# Mutating an antibody Fv against phosphoribosylpyrophosphate synthetase

The target is a Flavobacteriaceae phosphoribosylpyrophosphate synthetase, possibly a single domain of it: MILSSHKTILEDIQIAKENGFAVDFLFKDNIIYDRATNKGYTKNDCVLVEYCRYEGLNDPSDVSILFLIACDDGIKGCLSNNYGIYADIDLMQFALSLRSQYQESS

The starting Fv is: VH: EVQLVQSGAEVKKPGASVKVSCKASGYTFTDYQIHWVRQAPGQGLEWIGGIVPGSGSTIYRRKFQGRVTMTADTSTSTVYMELSSLRSEDTAVYYCARRIWGWLDYWGQGTLVTVSS VL: DVQVTQSPSSLSASVGDRVTITCRSSQSLLFLGRWNRLSWYLHKPGKAPQLLIYEASNRASGVPDRFSGSGSGTDFTLTISSLQPEDFATYYCMQSLQYPLTFGQGTKVEIK

Folding the sequences together gives this model.
């Protein structure tokens, strides 16, 4: 596990990059995109490796979430949601519907 | 029921182009990639490339780079593969297939493309 | 590129026989240390290929129990426990760890 709620989300993004999760993903219309290349990935192309929640210092209801995602072509990256519990529901559903390495035991 | 239905057989001369269609039904079209695989007479299966329909993102096998173009029309749930500068060795049955994670779970019926002079 | 090699290239068998086909990869196919990116397909002339096994050992929906897959990393096996008339076909393994996706050369299973 790379992520820790003891750190800020920005610290953990940097740590994730150092551990091979270097892509910055954008979410639009149920696709995540590599920000640098504009290559898109569906929920059926990727695995959720790890995620962590972070509390905002200025507003306890301002929760951030960082998702570490690995895709079928070998790229790895970060997807974040900075909306706390009122996050983009479609983004949350996308990320939590991924096949999960962290919770793949049943 | 998931179905991939391809356009009919084509006969082409060397140097021409061919465009094969693959119409998907029975699932949410933009949730899966479509990949193309061919089989030349007496040969095995050969992967050509794939497309993410919702974004238009493509990946092509190096030997086809520059000759193949894949596109998608989300309003008709159809993917197209166009192969240009045809040669006799491009004679093959061309299949579209749906990809999930690391495998091709549903396949089209195949489209025979014959290149002869 | 990742290469996969099947053995044998062809075999002759009778209905009821146990058939074993192997697929060897030039490098490990474990994705994230957990999922083997190796699948098996059945192909008959004039028909579309049909997925049999995904992730080395899982049968696809509707595939009979006589088909099983095993192996991990670099060495994989498809077994048909009791060959039926409809099983005479060419079988392919495919690796999907890295692009380009690559198929084995195929194994033709013939009646004899």
């Amino acid at each position: 596990m790379i992520l820790s709620s003891h750190k800020t989300i920005l610290e953990d993004i940097q740590i994730a990059k150092e551990n091979g999760f270097a892509v910055d993903f954008l979410f639009k219309d149920n696709i995540i995109y590599d920000r640098a290349t504009n290559k898109g990935y569906t929920k059926n192309d990727c695995v959720l490796v790890e995620y962590c929640r972070y509390e905002g210092l200025n507003d306890p209801s301002d929760v951030s979430i960082l998702f570490l995602i690995a895709c079928d072509d070998g790229i790895k990256g970060c997807l974040s949601n900075n909306y706390g519990i009122y996050a983009d529901i479609d983004l949350m559903q996308f990320a939590l519907s991924l096949r999960s390495q962290y919770q793949e035991s049943s | 029921e998931v179905q991939l239905v391809q356009s009919g057989a084509e006969v082409k001369k060397p140097g021409a182009s061919v465009k094969v269609s693959c119409k998907a039904s029975g699932y949410t079209f933009t949730d899966y990639q479509i990949h193309w695989v061919r089989q030349a007479p007496g040969q095995g299966l050969e992967w050509i490339g794939g497309i993410v329909p919702g974004s238009g993102s493509t990946i092509y096998r190096r030997k086809f780079q520059g000759r193949v173009t894949m596109t998608a029309d989300t309003s008709t749930s159809t993917v197209y593969m166009e192969l240009s500068s045809l040669r006799s060795e491009d004679t093959a049955v061309y299949y579209c297939a749906r990809r999930i994670w690391g495998w091709l779970d549903y396949w089209g019926q195949g489209t025979l493309v014959t290149v002869s002079s | 590129d990742v290469q996969v090699t099947q053995s044998p290239s062809s075999l002759s068998a009778s209905v009821g026989d146990r058939v074993t086909i192997t697929c060897r990869s030039s490098q490990s196919l474990l994705f994230l240390g957990r999922w083997n990116r190796l699948s098996w397909y059945l192909h008959k002339p004039g028909k579309a290929p049909q997925l049999l096994i995904y992730e080395a050992s899982n049968r696809a929906s509707g595939v009979p129990d006589r088909f099983s897959g095993s192996g991990s990393g670099t060495d994989f096996t498809l077994t048909i426990s009791s060959l039926q008339p409809e099983d005479f076909a060419t079988y392919y393994c495919m690796q999907s760890l890295q692009y380009p996706l690559t198929f084995g050369q195929g194994t033709k299973v013939e009646i004899k």

The site spans strand residues, including Tyr33, Gly40, Val47 and Ala70, and loops around Asn44, Asp72 and Arg99. VH mainly covers Tyr33 and the stretch from Lys39 to Cys46, while VL lies over Val47, Ala70 and Gln101. Both reach Asp72 and Arg99.

Antibody residues are marked VH or VL, and unmarked residues belong to the target. Numbering is sequential along each chain. Every effect rests on a structure prediction model's assessment of the interface, so structures and outcomes alike are computed, not measured.

## Round 1: VH V52T and VL Y99D

VH Val52 rests against Gly40, and VL Tyr99 against Asp73. The double mutant ranks better and becomes the baseline.

VH Thr52 keeps the contact and adds a hydrogen bond to the Gly40 backbone. VL Asp99 only grazes the target, and VH Arg99 loses its salt bridge to Asp72. A hydroxyl added without extra bulk plausibly helps, but neither mutation is tested alone.

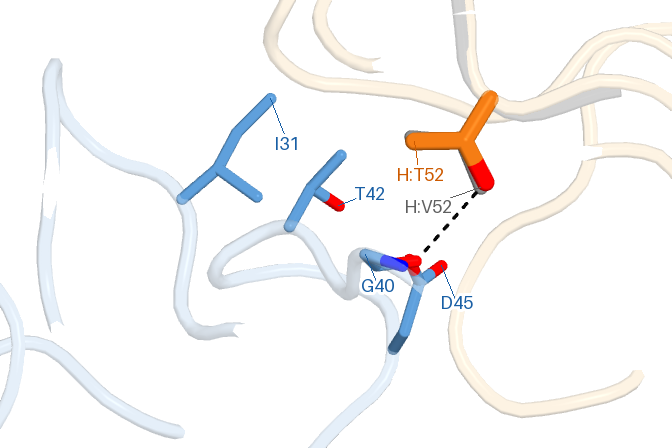
VH V52T beside Gly40 and Thr42, with the old side chain gray, the new one orange and target residues blue. Each close-up shows one of several predicted models, with close polar atoms joined by dashes; the text counts only contacts that most of the models share.

## Round 2: VL R37N

VL Arg37, in CDR-L1, forms a salt bridge with Asp72. With asparagine there, predicted affinity decreases sharply.

The Fv can no longer be placed with confidence. A shorter, neutral side chain probably leaves the carboxylate without its charged partner.

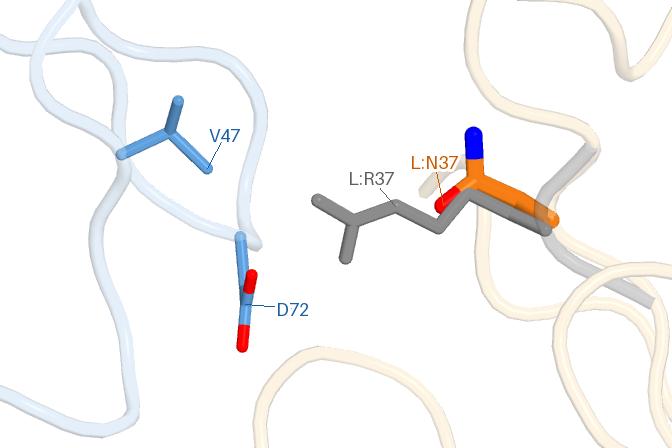
VL R37N overlaid on the baseline pose, near Val47 and Asp72.

## Round 3: VH D31Y and VH R99N

VH Asp31 pairs with Lys43 while its backbone hydrogen-bonds to Thr42 and Asn44. VH Arg99 merely brushes Asp72. This variant ranks far worse.

No reliable pose emerges. Trading the Lys43 salt bridge for a bulky ring is a plausible cause, though removing positive charge near Asp72 may also matter.

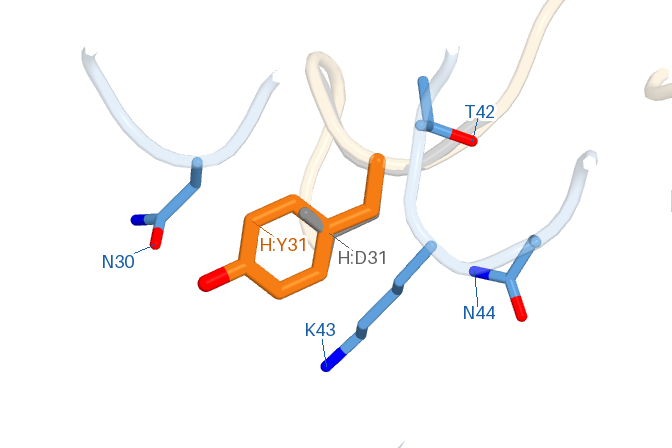
VH D31Y overlaid on the baseline pose, near Thr42, Lys43 and Asn44.

## Round 4: VH S55G and VH W101H

VH Ser55 touches Tyr33. In CDR-H3, VH Trp101 lies against Asn44 and Arg99, bonding to Asn44 backbone to backbone. The modelled interface improves, and both mutations carry forward.

VH His101 preserves those contacts and adds a side-chain hydrogen bond to the Asn44 backbone. The VH Gly55 backbone bonds to Tyr33, and VH Thr52 now reaches Ile31. Either new polar contact could contribute.

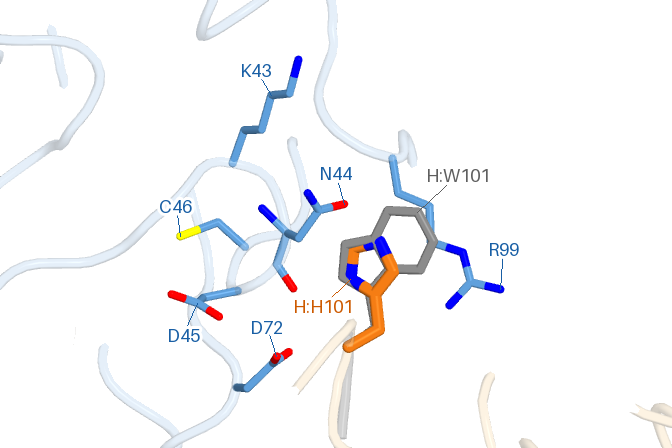
VH W101H among Asn44, Asp72 and Arg99.

## Round 5: VL F31D

VL Phe31 covers Ala70 and Cys71. When it becomes aspartate, the modelled interaction gets weaker.

VL Asp31 finds no lasting partner and VL Leu32 leaves Val47, although VH His101 gains hydrogen bonds to Asp72. A carboxylate probably suits this nonpolar patch poorly, especially with target acids nearby.

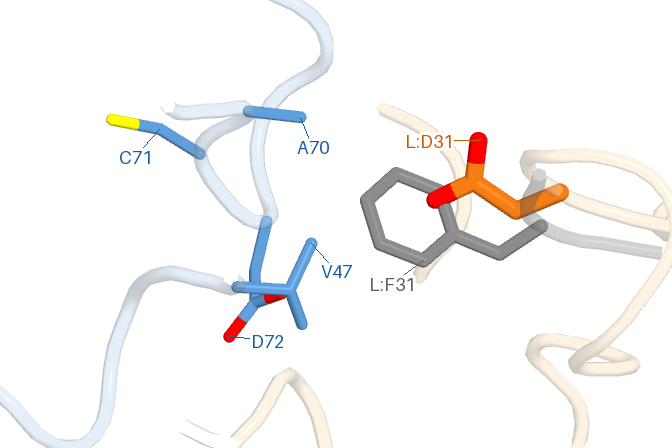
VL F31D beside Ala70, Cys71 and Asp72.

## Round 6: VH D31L and VH H101T

VH Asp31 hydrogen-bonds to Asn30 as well as pairing with Lys43, and VH His101 contacts Asn44 and Arg99. Replacing both makes the design rank far worse.

The pose is too uncertain to read. As in round 3, the acid facing Lys43 is gone, but again a second mutation clouds the interpretation.

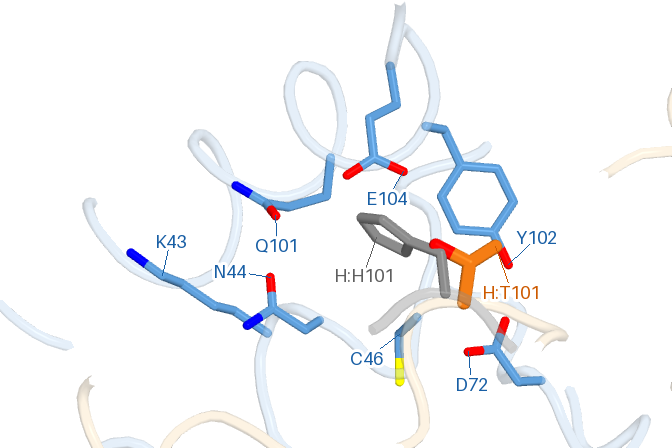
VH H101T with Lys43, Asn44 and Asp72.

## Round 7: VH T52N

VH Thr52 sits against Ile31 and Gly40 and bonds to the latter's backbone. Predicted affinity decreases with asparagine.

The hydrogen bond survives, but the packing disappears. Threonine likely fits because it offers a methyl group alongside its polar group.

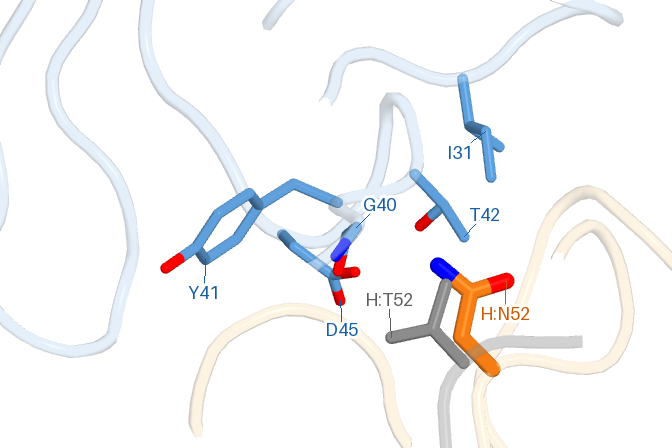
VH T52N beside Ile31 and Gly40.

## Round 8: VH Q33R and VL W35Y

VH Gln33 hydrogen-bonds to Asp45, while VL Trp35 spans Val47, Arg99 and Gln101. The modelled interface deteriorates.

VH Arg33 forms salt bridges with Asp45 and Asp72, but the VH Gly102 backbone loses its bond to Asp72. VL Tyr35 retains Val47 and Arg99 and gives up Gln101. The new charge pairs may not repay the cost of accommodating and desolvating arginine.

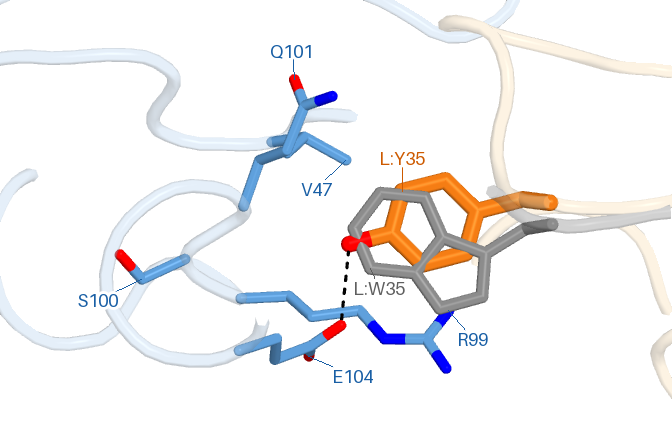
VL W35Y near Val47, Arg99 and Gln101.

## Round 9: VH Q33S and VL W35Y

VH Gln33, the partner of Asp45, now becomes serine, alongside the same replacement of VL Trp35 over Val47. The ranking is essentially unchanged, and the baseline stays.

VH Ser33 scarcely reaches Asp45, and VL Tyr35 packs as before. Since only VH position 33 differs from round 8, arginine appears to be the liability there, while glutamine's hydrogen bond looks dispensable.

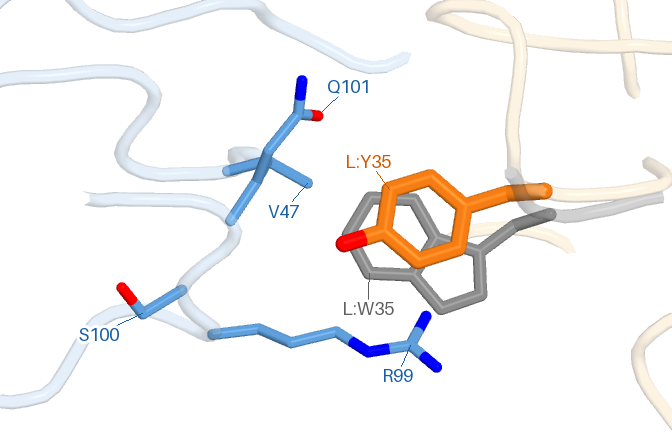
VL W35Y with Val47, Arg99, Ser100 and Gln101.

## Round 10: VH H101I and VL R34S

The side chains of VH His101 and VL Arg34 bond to the backbones of Asn44 and Gln101, respectively. The modelled interaction gets much weaker.

VH Ile101 keeps the main-chain bond and the Arg99 contact, but its side chain no longer engages Asn44. VL Ser34 hardly reaches Gln101. A branched, nonpolar residue may fit badly against the polar loop, though the two effects are not separated.

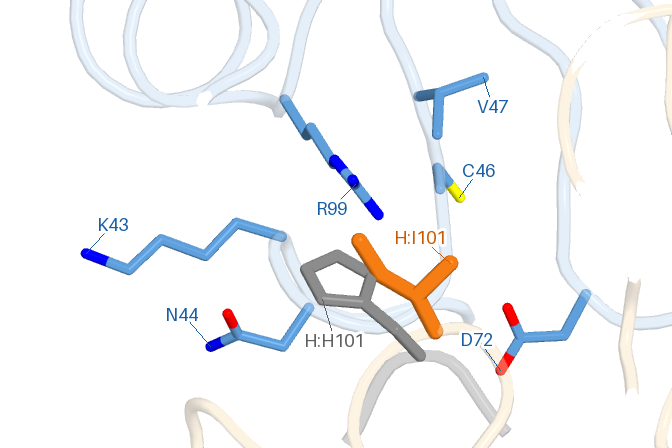
VH H101I near Asn44, Cys46 and Arg99.

## Round 11: VH G102P and VL L32I

The VH Gly102 backbone bonds to Asp72, and VL Leu32 nestles among Val47, Ala70 and Gln101. The result is a large decrease in predicted affinity.

VH Pro102 touches Asp72 but has no amide hydrogen to donate, and VH His101 loses its side-chain bond to Asn44. VL Ile32 contacts only Gln101. Both a constrained CDR-H3 and poorer nonpolar packing could be responsible.

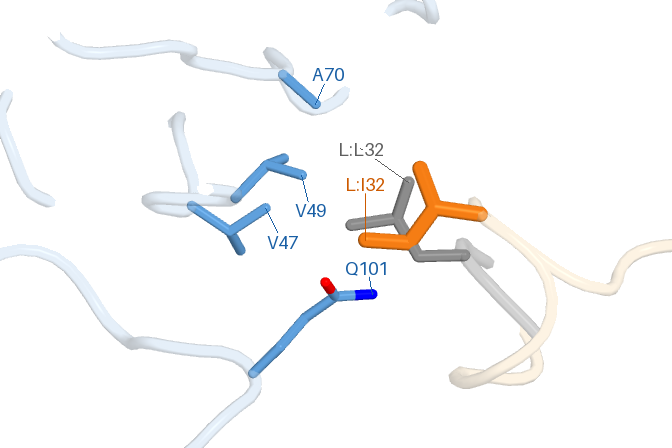
VL L32I among Val47, Ala70 and Gln101.

## Round 12: VH T30L and VH T52Y

VH Thr30 hydrogen-bonds to Asn30, and VH Thr52 to the Gly40 backbone. The pair of mutations ranks far worse.

Both bonds vanish. VH Leu30 only skims Thr42, and VH Tyr52 touches Gly40 but not Ile31. Small hydroxyl-bearing residues seem better matched to this edge of the site.

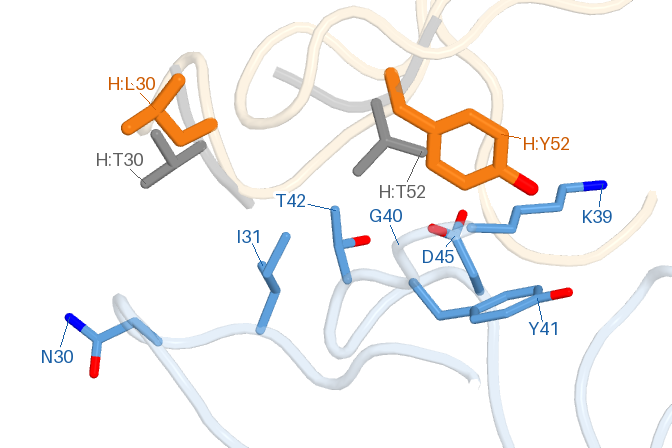
VH T52Y and VH T30L near Asn30, Ile31, Gly40 and Thr42.

## Round 13: VH D31E and VL F31R

VH Asp31 engages Asn30 and Lys43, while VL Phe31 lies on Ala70 and Cys71. Here the modelled interface deteriorates.

VH Glu31 keeps the salt bridge but loses Asn30. VL Arg31 bonds to the Ala70 and Cys71 backbones and pairs with Asp72, yet VL Leu32 loses Val47 and Ala70. The added polar contacts may not compensate for that packing.

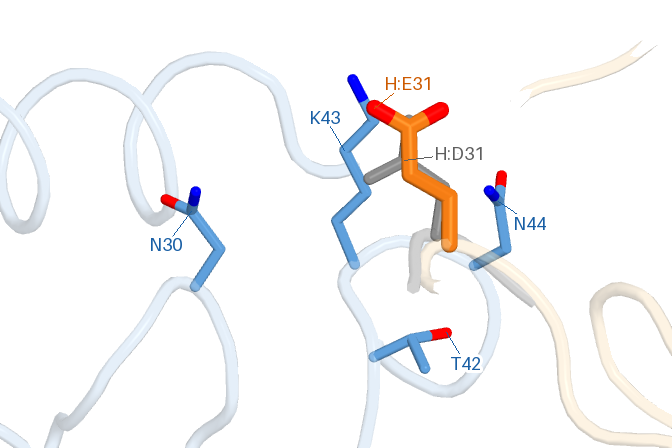
VH D31E beside Asn30, Lys43 and Asn44.

## Round 14: VH G55S and VH H101R

VH Gly55 bonds to Tyr33, and VH His101 lies against Asn44 and Arg99. Predicted affinity decreases.

VH Ser55 returns to simple contact with Tyr33. VH Arg101 loses the side-chain bond to Asn44 and brings its positive charge close to the target's Arg99, so repulsion probably contributes.

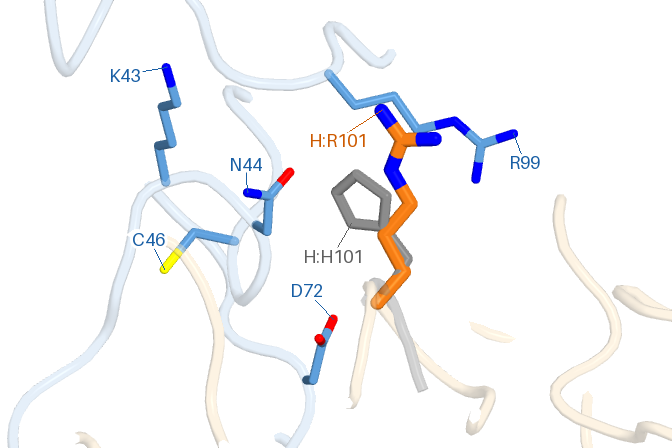
VH H101R near Asn44, Asp72 and Arg99.

## Round 15: VH G55A

VH Gly55, in CDR-H2, meets Tyr33 through its backbone. With alanine the modelled interaction gets stronger, making this the baseline.

VH Ala55 fits against Ile31 and Tyr33. Its methyl group apparently outweighs the lost backbone bonds to Tyr33 and, from VH Gly102, to Asp72. VL Asp99 also no longer sits close to the like-charged Asp73, which may help.

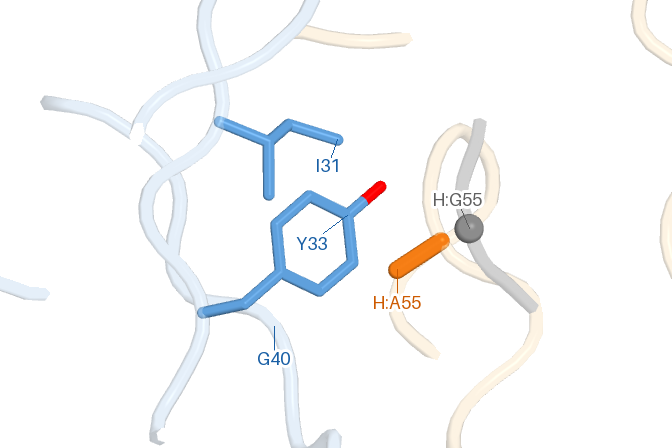
VH G55A beside Ile31 and Tyr33.

## Round 16: VH T52Y and VL R37E

VH Thr52 bonds to the Gly40 backbone, and VL Arg37 pairs with Asp72. Mutating them together ranks far worse.

The prediction gives no trustworthy arrangement. Glutamate would be expected to repel Asp72, and tyrosine fails to make the Gly40 bond in round 12, so both are suspect.

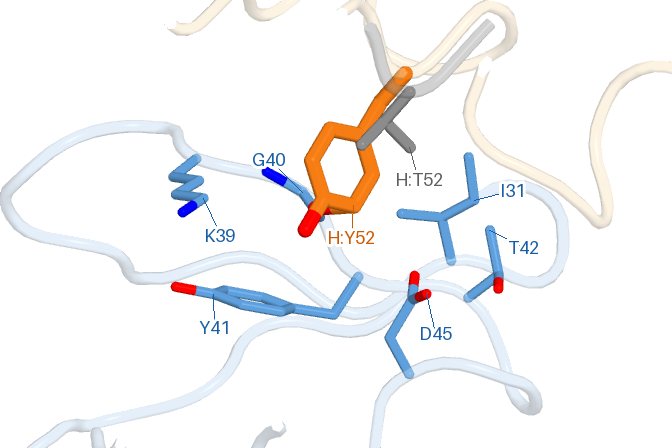
VH T52Y with Ile31, Lys39 and Gly40.

## Round 17: VL R34S and VL W35Y

VL Arg34 bonds to the Gln101 backbone, and VL Trp35 covers Val47, Arg99 and Gln101. Predicted affinity holds about level, so the baseline is kept.

VL Tyr35 still covers Val47 and Arg99, while both positions largely release Gln101. Those lost contacts seem to matter little, which points toward VH H101I as the main problem in round 10.

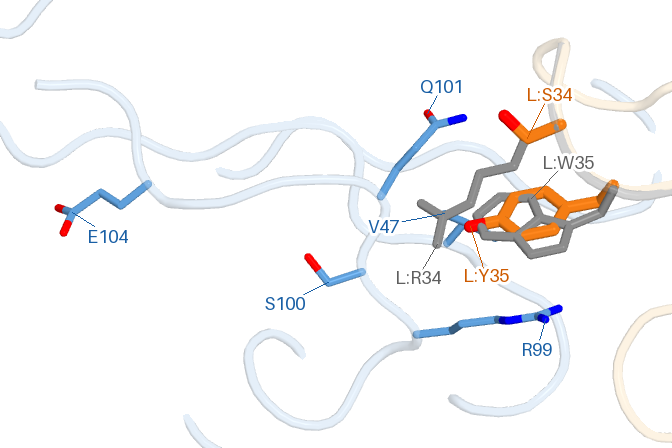
VL W35Y and VL R34S near Val47, Arg99 and Gln101.

## The design with VH V52T, S55A, W101H and VL Y99D

The best design ranks far better than the start and has a confidently predicted interface: VH: EVQLVQSGAEVKKPGASVKVSCKASGYTFTDYQIHWVRQAPGQGLEWIGGITPGAGSTIYRRKFQGRVTMTADTSTSTVYMELSSLRSEDTAVYYCARRIHGWLDYWGQGTLVTVSS VL: DVQVTQSPSSLSASVGDRVTITCRSSQSLLFLGRWNRLSWYLHKPGKAPQLLIYEASNRASGVPDRFSGSGSGTDFTLTISSLQPEDFATYYCMQSLQDPLTFGQGTKVEIK

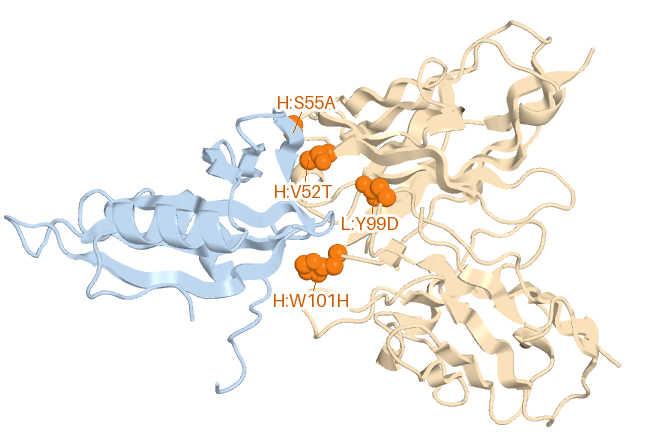
The whole complex, with the target pale blue, the Fv pale orange and side chains that differ from the start as orange spheres.

## What this target wants

Along the VH side, the predictions favor small, closely fitting residues: threonine at VH 52 to pack and hydrogen-bond at Gly40, and alanine at VH 55 against Ile31 and Tyr33. They also favor aspartate at VH 31 facing Lys43, histidine at VH 101 along Asn44, and glycine at VH 102, although that evidence comes from paired mutations.

On the VL side, they favor arginine at VL 37 opposite Asp72 and nonpolar cover for Val47 and Ala70, supplied by VL Leu32 and an aromatic residue at VL 35. Phenylalanine is preferred to aspartate at VL 31, though it makes no steady contact in the final model. Serine appears tolerated at VH 33 and VL 34.

The predictions argue against removing the charged partners of Asp72 and Lys43, putting a large ring at VH 52, or placing arginine at VH 33 or VH 101. Extra salt bridges do not reliably raise predicted affinity when existing packing or backbone hydrogen bonds are lost.